User: The target is a MoaD/ThiS family protein from Planctomycetia.

Target sequence: MKITIEYYGIPRQRVGIAREFYEFDGEEMGIHDVIRTVAKKHPAFEKHCMDGDILNKHMVVNLNGNQFFQSEDGLARDGDALLILSMDAGG

Starting nanobody, numbered sequentially along the chain: EVQLLESGGGLVQPGGSLRLSCAASGFTVSSYLMSWVRQAPGKGPEWVSGIGGRDGSTYYADSVKGRFTISRDNSKNTLYLQMNSLRAEDTAVYYCARYDRDSNISGPDYRGQGTLVTVSS

Backbone model:
């Protein structure tokens, strides 16, 4: 399956790109596992956007511009866009 | 032309309530991720609440959860923030903001001039 990551605010500033495509095996994947894969690929994301193994308290995740998650327990499917936004609208 | 016009702010005592409105023109509110952001004097902006485009899924910062409710009226193209049990620390200028996923802009591409909420005895 193919997932798009869209970065807003601090995530975008630190990663340096607006969006990125990822390809995963299977029909669905946990949002937590998608986030961990992003952190492995981008050390700046791991350093500034994560708190250990999860997003830090300043980050918000939204699926396709429609569905917010209060935690990383949602699922992503083929063609989904995962929006990673900072709550502190960086400057 | 995209415009966002906030209103409903004012002076209120602790424990009181206010309802903020954000009248949108030039776009359809339900097509965009929308949010309320506040900025207290001398502080940086704080993201308060958000509402997803199509499904209307909502998110709240921990500091306002259980006290504030974001909503929208698609027939009036208007976003709302109902604020209950107000506290002094809620004093800020409140802005509504739009995120455009098709643009290359890092944050919200539009927000209004804001509406001042003052919570004081």
């Amino acid at each position: 399956m193919k997932i798009t990551i869209e970065y807003y605010g601090i995530p975008r500033q630190r990663v340096g790109i607006a969006r990125e495509f990822y390809e995963f095996d299977g029909e669905e994947m946990g949002i937590h596992d998608v986030i961990r894969t992003v952190a492995k690929k981008h050390p700046a994301f791991e350093k500034h956007c994560m708190d250990g193994d999860i997003l830090n308290k300043h980050m918000v995740v939204n699926l396709n511009g429609n569905q917010f998650f209060q935690s990383e327990d949602g699922l992503a499917r083929d063609g989904d866009a995962l929006l990673i936004l900072s709550m502190d609208a960086g400057g | 032309e995209v415009q966002l016009l906030e209103s409903g702010g004012g002076l209120v005592q602790p424990g009181g309530s206010l309802r903020l409105s954000c009248a949108a023109s030039g776009f359809t509110v339900s097509s965009y991720l929308m949010s309320w952001v506040r900025q207290a004097p001398g502080k940086g902006p704080e993201w308060v609440s958000g509402i997803g485009g199509r499904d209307g899924s909502t998110y709240y910062a921990d500091s306002v959860k259980g006290r504030f409710t974001i909503s929208r009226d698609n027939s009036k193209n208007t976003l709302y923030l109902q604020m209950n049990s107000l506290r002094a620390e809620d004093t800020a200028v409140y802005y509504c903001a739009r995120y455009d996923r098709d643009s290359n802009i890092s944050g919200p591409d539009y927000r209004g001039q804001g509406t001042l909420v003052t919570v004081s005895s």

All structures and binding effects here are computed, not measured.

What does R101K do? In the binder's CDR3, R101 forms a salt bridge with target E6, hydrogen-bonds with R19 and the N64 backbone, and rests against N64 and L83.

Expert: Predicted binding is far weaker, so the starting design remains the incumbent. No reliable bound arrangement emerges. Lysine keeps the charge, which suggests that arginine's reach and branched hydrogen-bonding group matter.

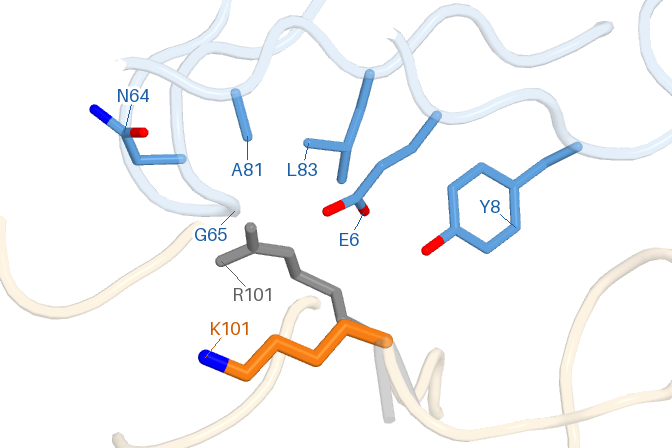
R101K laid onto the earlier pose near target E6, N64 and L83, with the old side chain gray, the new one orange and target residues blue. Dashes in these pictures mark polar contacts in a single prediction; the text follows the consensus of the predictions, so the two can differ.

User: And I51M? I51, in CDR2, only grazes target F68.

Expert: It is predicted to be tolerated, and the incumbent stays. Methionine also just grazes F68, while binder L33 loses contact with target N62. This side chain probably contributes little to the interface.

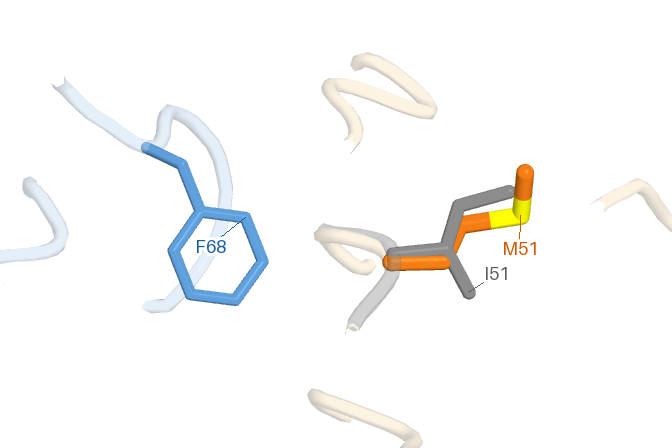
I51M beside target F68.

User: What about G50S, where the CDR2 glycine lightly touches target F68?

Expert: This substitution is predicted to be severely damaging, and the binder's placement becomes uncertain. There may be no room for even a small side chain.

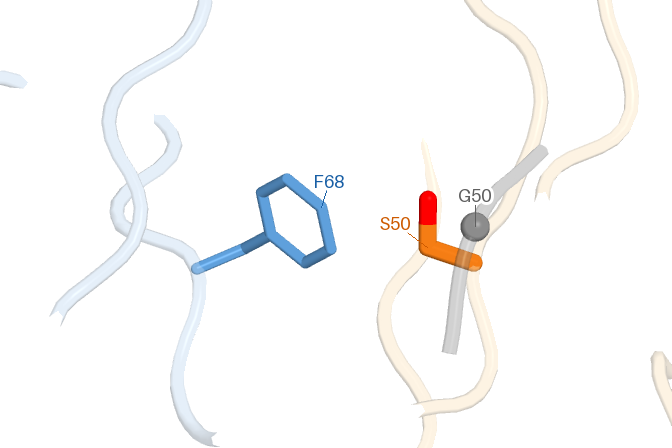
G50S beside target F68.

User: In CDR3, I105 brushes target Y8 and R12. How does I105L fare?

Expert: It is predicted to be advantageous, and this variant becomes the incumbent. L105 makes faint contact with target A18 instead. The contacts don't explain the gain, though moving the side chain's branch away from the backbone may suit the loop.

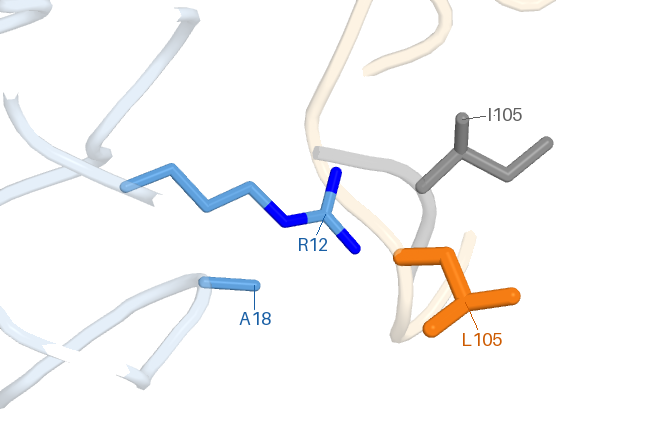
I105L near target R12 and A18, with the earlier binder laid onto the variant's pose.

User: S57 in CDR2 lies against target Q67 and hydrogen-bonds to the F68 backbone. What happens with S57T?

Expert: Predicted binding is much weaker than the incumbent's, with no dependable pose. Threonine retains the hydroxyl, but its extra methyl may crowd the site or turn that hydroxyl away from the target backbone.

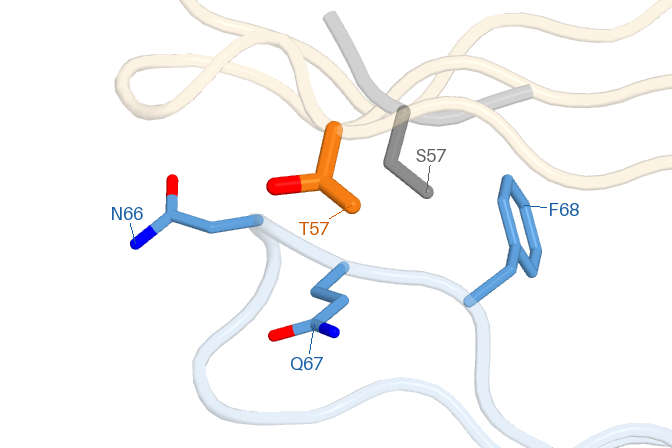
S57T with target N66, Q67 and F68.

User: What about L33Y? This CDR1 leucine sits against target G65 and F68.

Expert: Tyrosine is predicted to be highly damaging. The complex cannot be modelled with confidence, but the ring is plausibly too bulky for the space leucine fills.

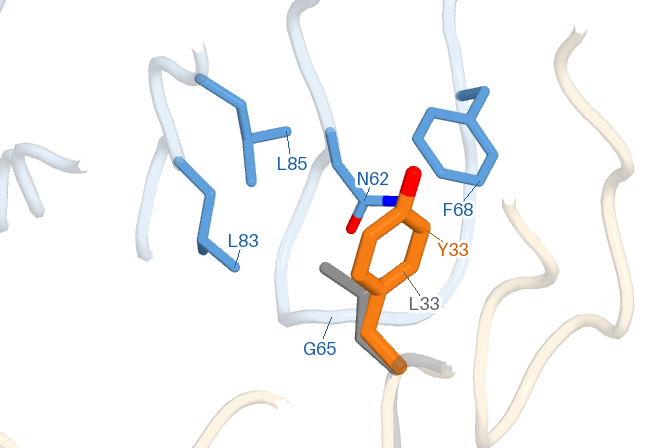
L33Y laid onto the earlier pose near target N62, G65 and F68.

User: G52 in CDR2 skims target G65, N66 and F68. What does G52D do?

Expert: It makes predicted binding far weaker and leaves the docking unclear. Aspartate probably pushes both bulk and charge into a close approach between the chains.

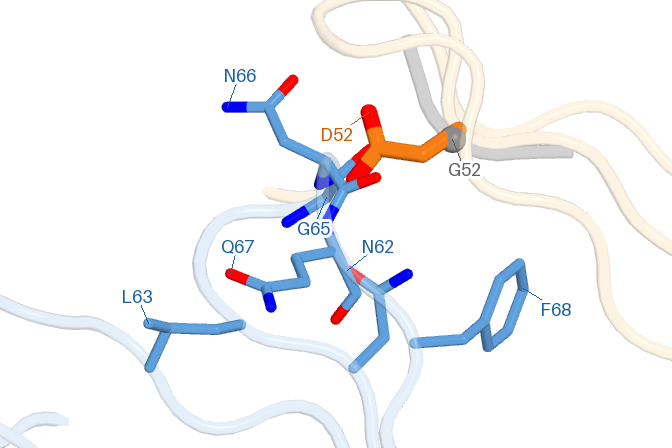
G52D laid onto the earlier pose near target G65, N66 and F68.

User: And P108Y, where the CDR3 proline contacts target G91?

Expert: Predicted binding is weaker. Y108 hydrogen-bonds to the backbone of target S86 and leans on A89. However, binder R101 loses its contacts with target N64 and L83 and sits near the like-charged target R19. That disturbance seems to outweigh the local gains.

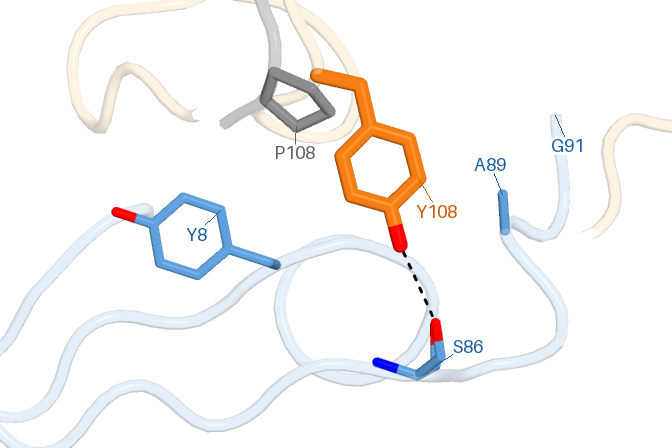
P108Y with target S86, A89 and G91.

User: Back at binder L33, against target G65 and F68, how does L33Q compare?

Expert: It is predicted to be very damaging, and no trustworthy pose results. A polar amide likely suits the F68 ring poorly. Together with L33Y, this suggests a need for a nonpolar side chain of moderate size.

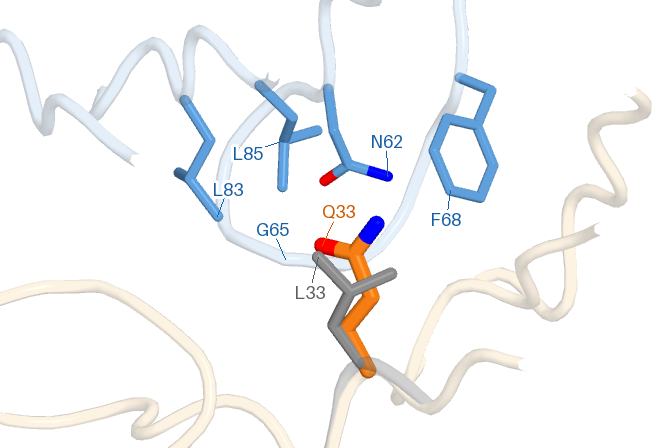
L33Q laid onto the earlier pose near target N62, G65 and F68.

User: S103 in CDR3 has only marginal contact with target R19. What about S103G?

Expert: Predicted binding is far weaker, with the binding geometry unresolved. So slight a contact doesn't explain this; glycine may loosen the loop that presents binder R101.

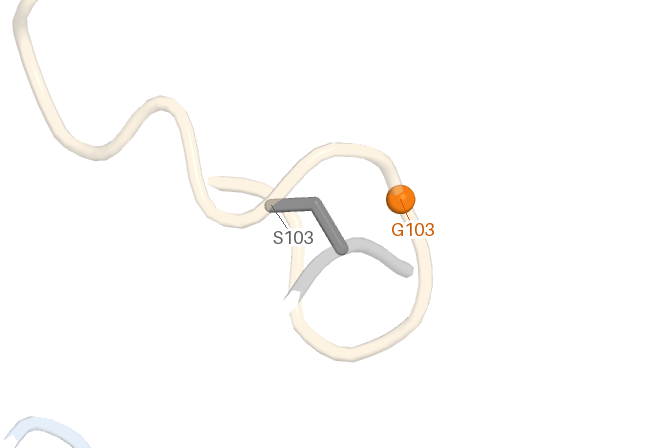
S103G laid onto the earlier pose, with no target residue close enough to draw.

User: What does G52N do at the binder glycine that skims target G65, N66 and F68?

Expert: Asparagine is predicted to be severely damaging, and gives no convincing complex. Since it is neutral, charge alone is unlikely to explain the G52D result.

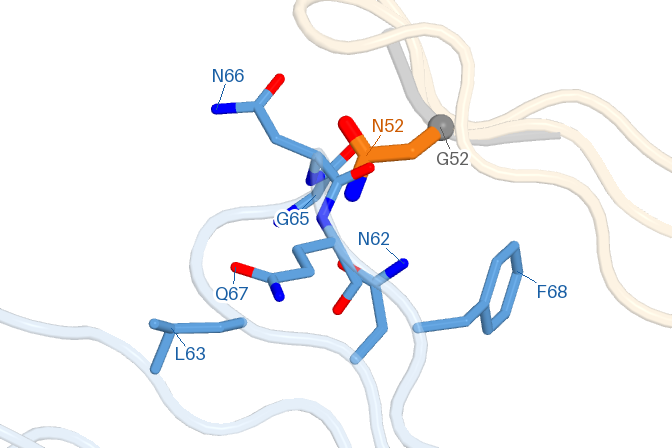
G52N laid onto the earlier pose near target G65, N66 and F68.

User: And G52Q, replacing that same glycine with a longer amide?

Expert: Again, predicted binding is much weaker and the placement uncertain. Added length and flexibility offer no rescue. The position probably lacks room for a side chain, or needs a backbone shape that favors glycine.

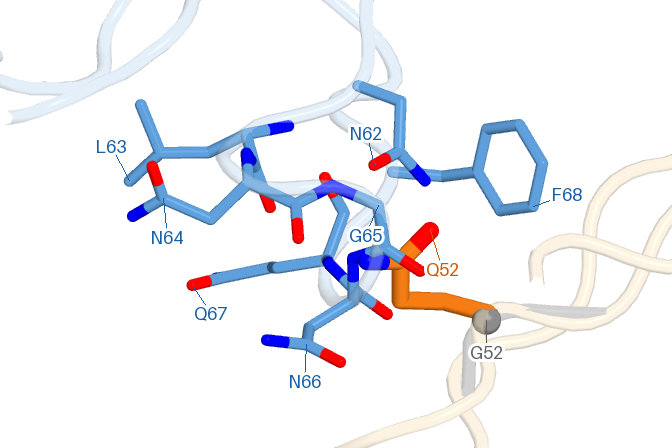
G52Q laid onto the earlier pose near target G65, N66 and F68.

User: G107 in CDR3 just reaches target Y8 and R12. How does G107I fare?

Expert: This substitution is predicted to be strongly damaging, leaving no reliable picture of the contacts. A bulky, branched residue may obstruct the target or distort the loop.

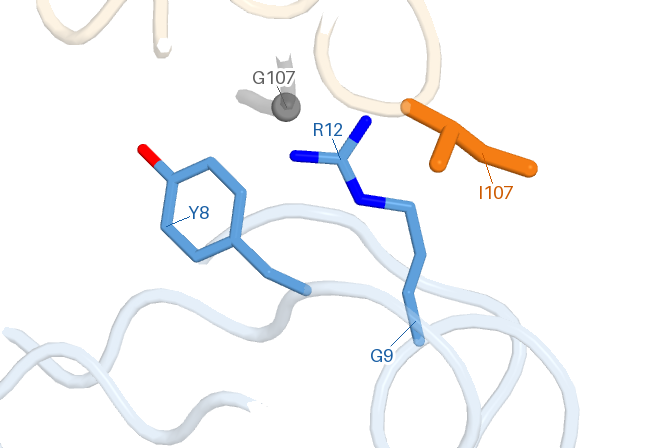
G107I with target Y8, G9 and R12.

User: What about R101P? In the incumbent, R101 pairs with target E6, hydrogen-bonds to the N64 backbone and touches L83.

Expert: Predicted binding is far weaker, and the binder cannot be placed confidently. Proline offers neither charge nor hydrogen-bond donors, and it constrains the backbone. As with lysine, losing arginine's particular interactions is a likely cause.

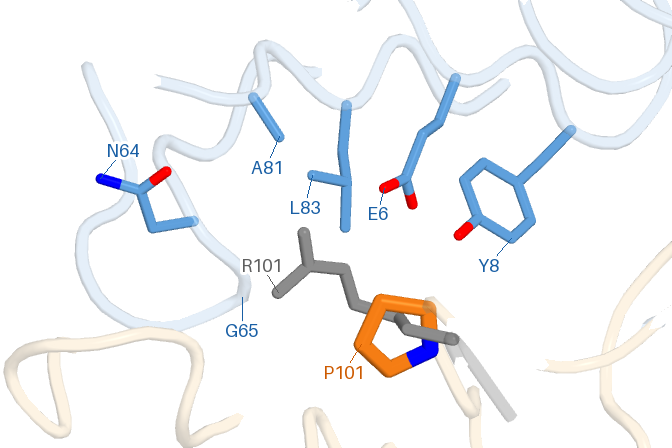
R101P laid onto the earlier pose near target E6, N64 and L83.

User: R54 in CDR2 hydrogen-bonds through its backbone to target N66. What does R54G do?

Expert: Predicted binding is much stronger, making this variant, which retains I105L, the incumbent. G54 only brushes N66. Elsewhere, binder W47 gains contacts with target G90 and G91, and the backbone of binder L105 hydrogen-bonds to target R12. Removing a large side chain or freeing the CDR2 turn may let the whole binder settle more closely.

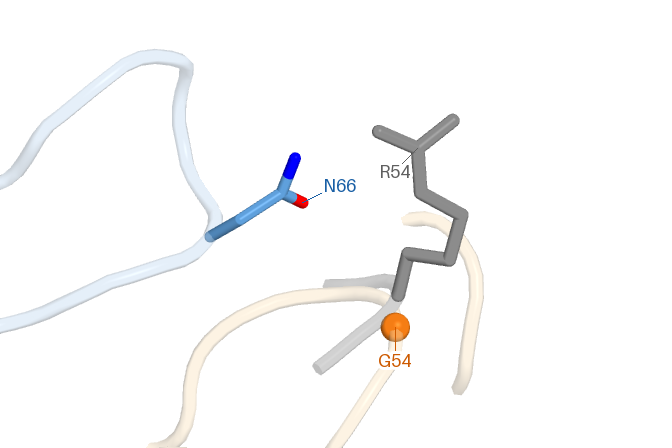
R54G beside target N66.

User: And Y99L, where the CDR3 tyrosine lies against target Y8 and L85?

Expert: It is predicted to be damaging, so the incumbent stands. Leucine keeps both partners, and binder L33 gains target N62. However, binder V37 loses target G90, and binder W47 loses G90 and G91. The larger ring may help seat the target's tail against the framework.

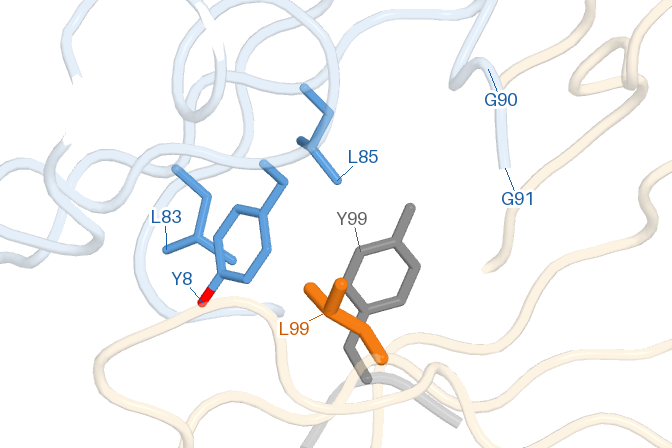
Y99L with target Y8, L85, G90 and G91.

User: Which design is best overall, and what does this target want from a binder?

Expert: The best carries I105L and R54G, with a confidently modelled interface and far stronger predicted binding than the start.

Its sequence: EVQLLESGGGLVQPGGSLRLSCAASGFTVSSYLMSWVRQAPGKGPEWVSGIGGGDGSTYYADSVKGRFTISRDNSKNTLYLQMNSLRAEDTAVYYCARYDRDSNLSGPDYRGQGTLVTVSS

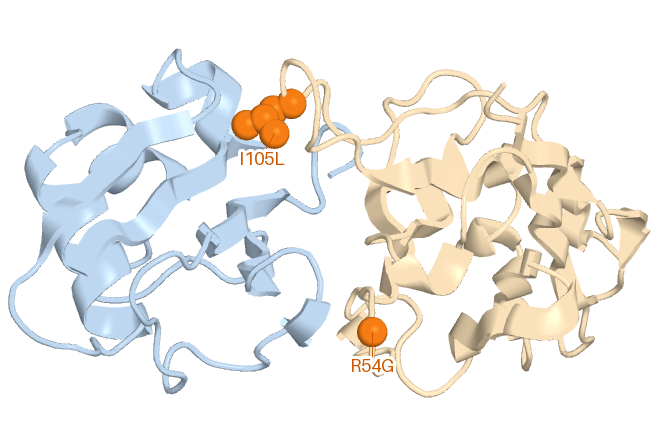
The final complex, with the target pale blue, the binder pale orange and the I105L and R54G sites as orange spheres.

The predictions favor a nonpolar binder surface around target F68: medium-sized L33, plus aromatic W47 and Y59, which also cover target V60 and M87. Framework V37, P45 and W47 receive the target's C-terminal tail. In CDR3, they favor tyrosine at 99 against target Y8 and L85, arginine at 101 for target E6 and the N64 backbone, and leucine over isoleucine at 105.

In CDR2, they favor small residues: glycine at 50, 52 and 54, with G53 and S57 hydrogen-bonding to the backbones of target G65 and F68, respectively. They argue against added bulk at binder positions 50, 52, 57, 107 and 108, tyrosine or glutamine at 33, glycine at 103, and treating lysine as a stand-in for R101.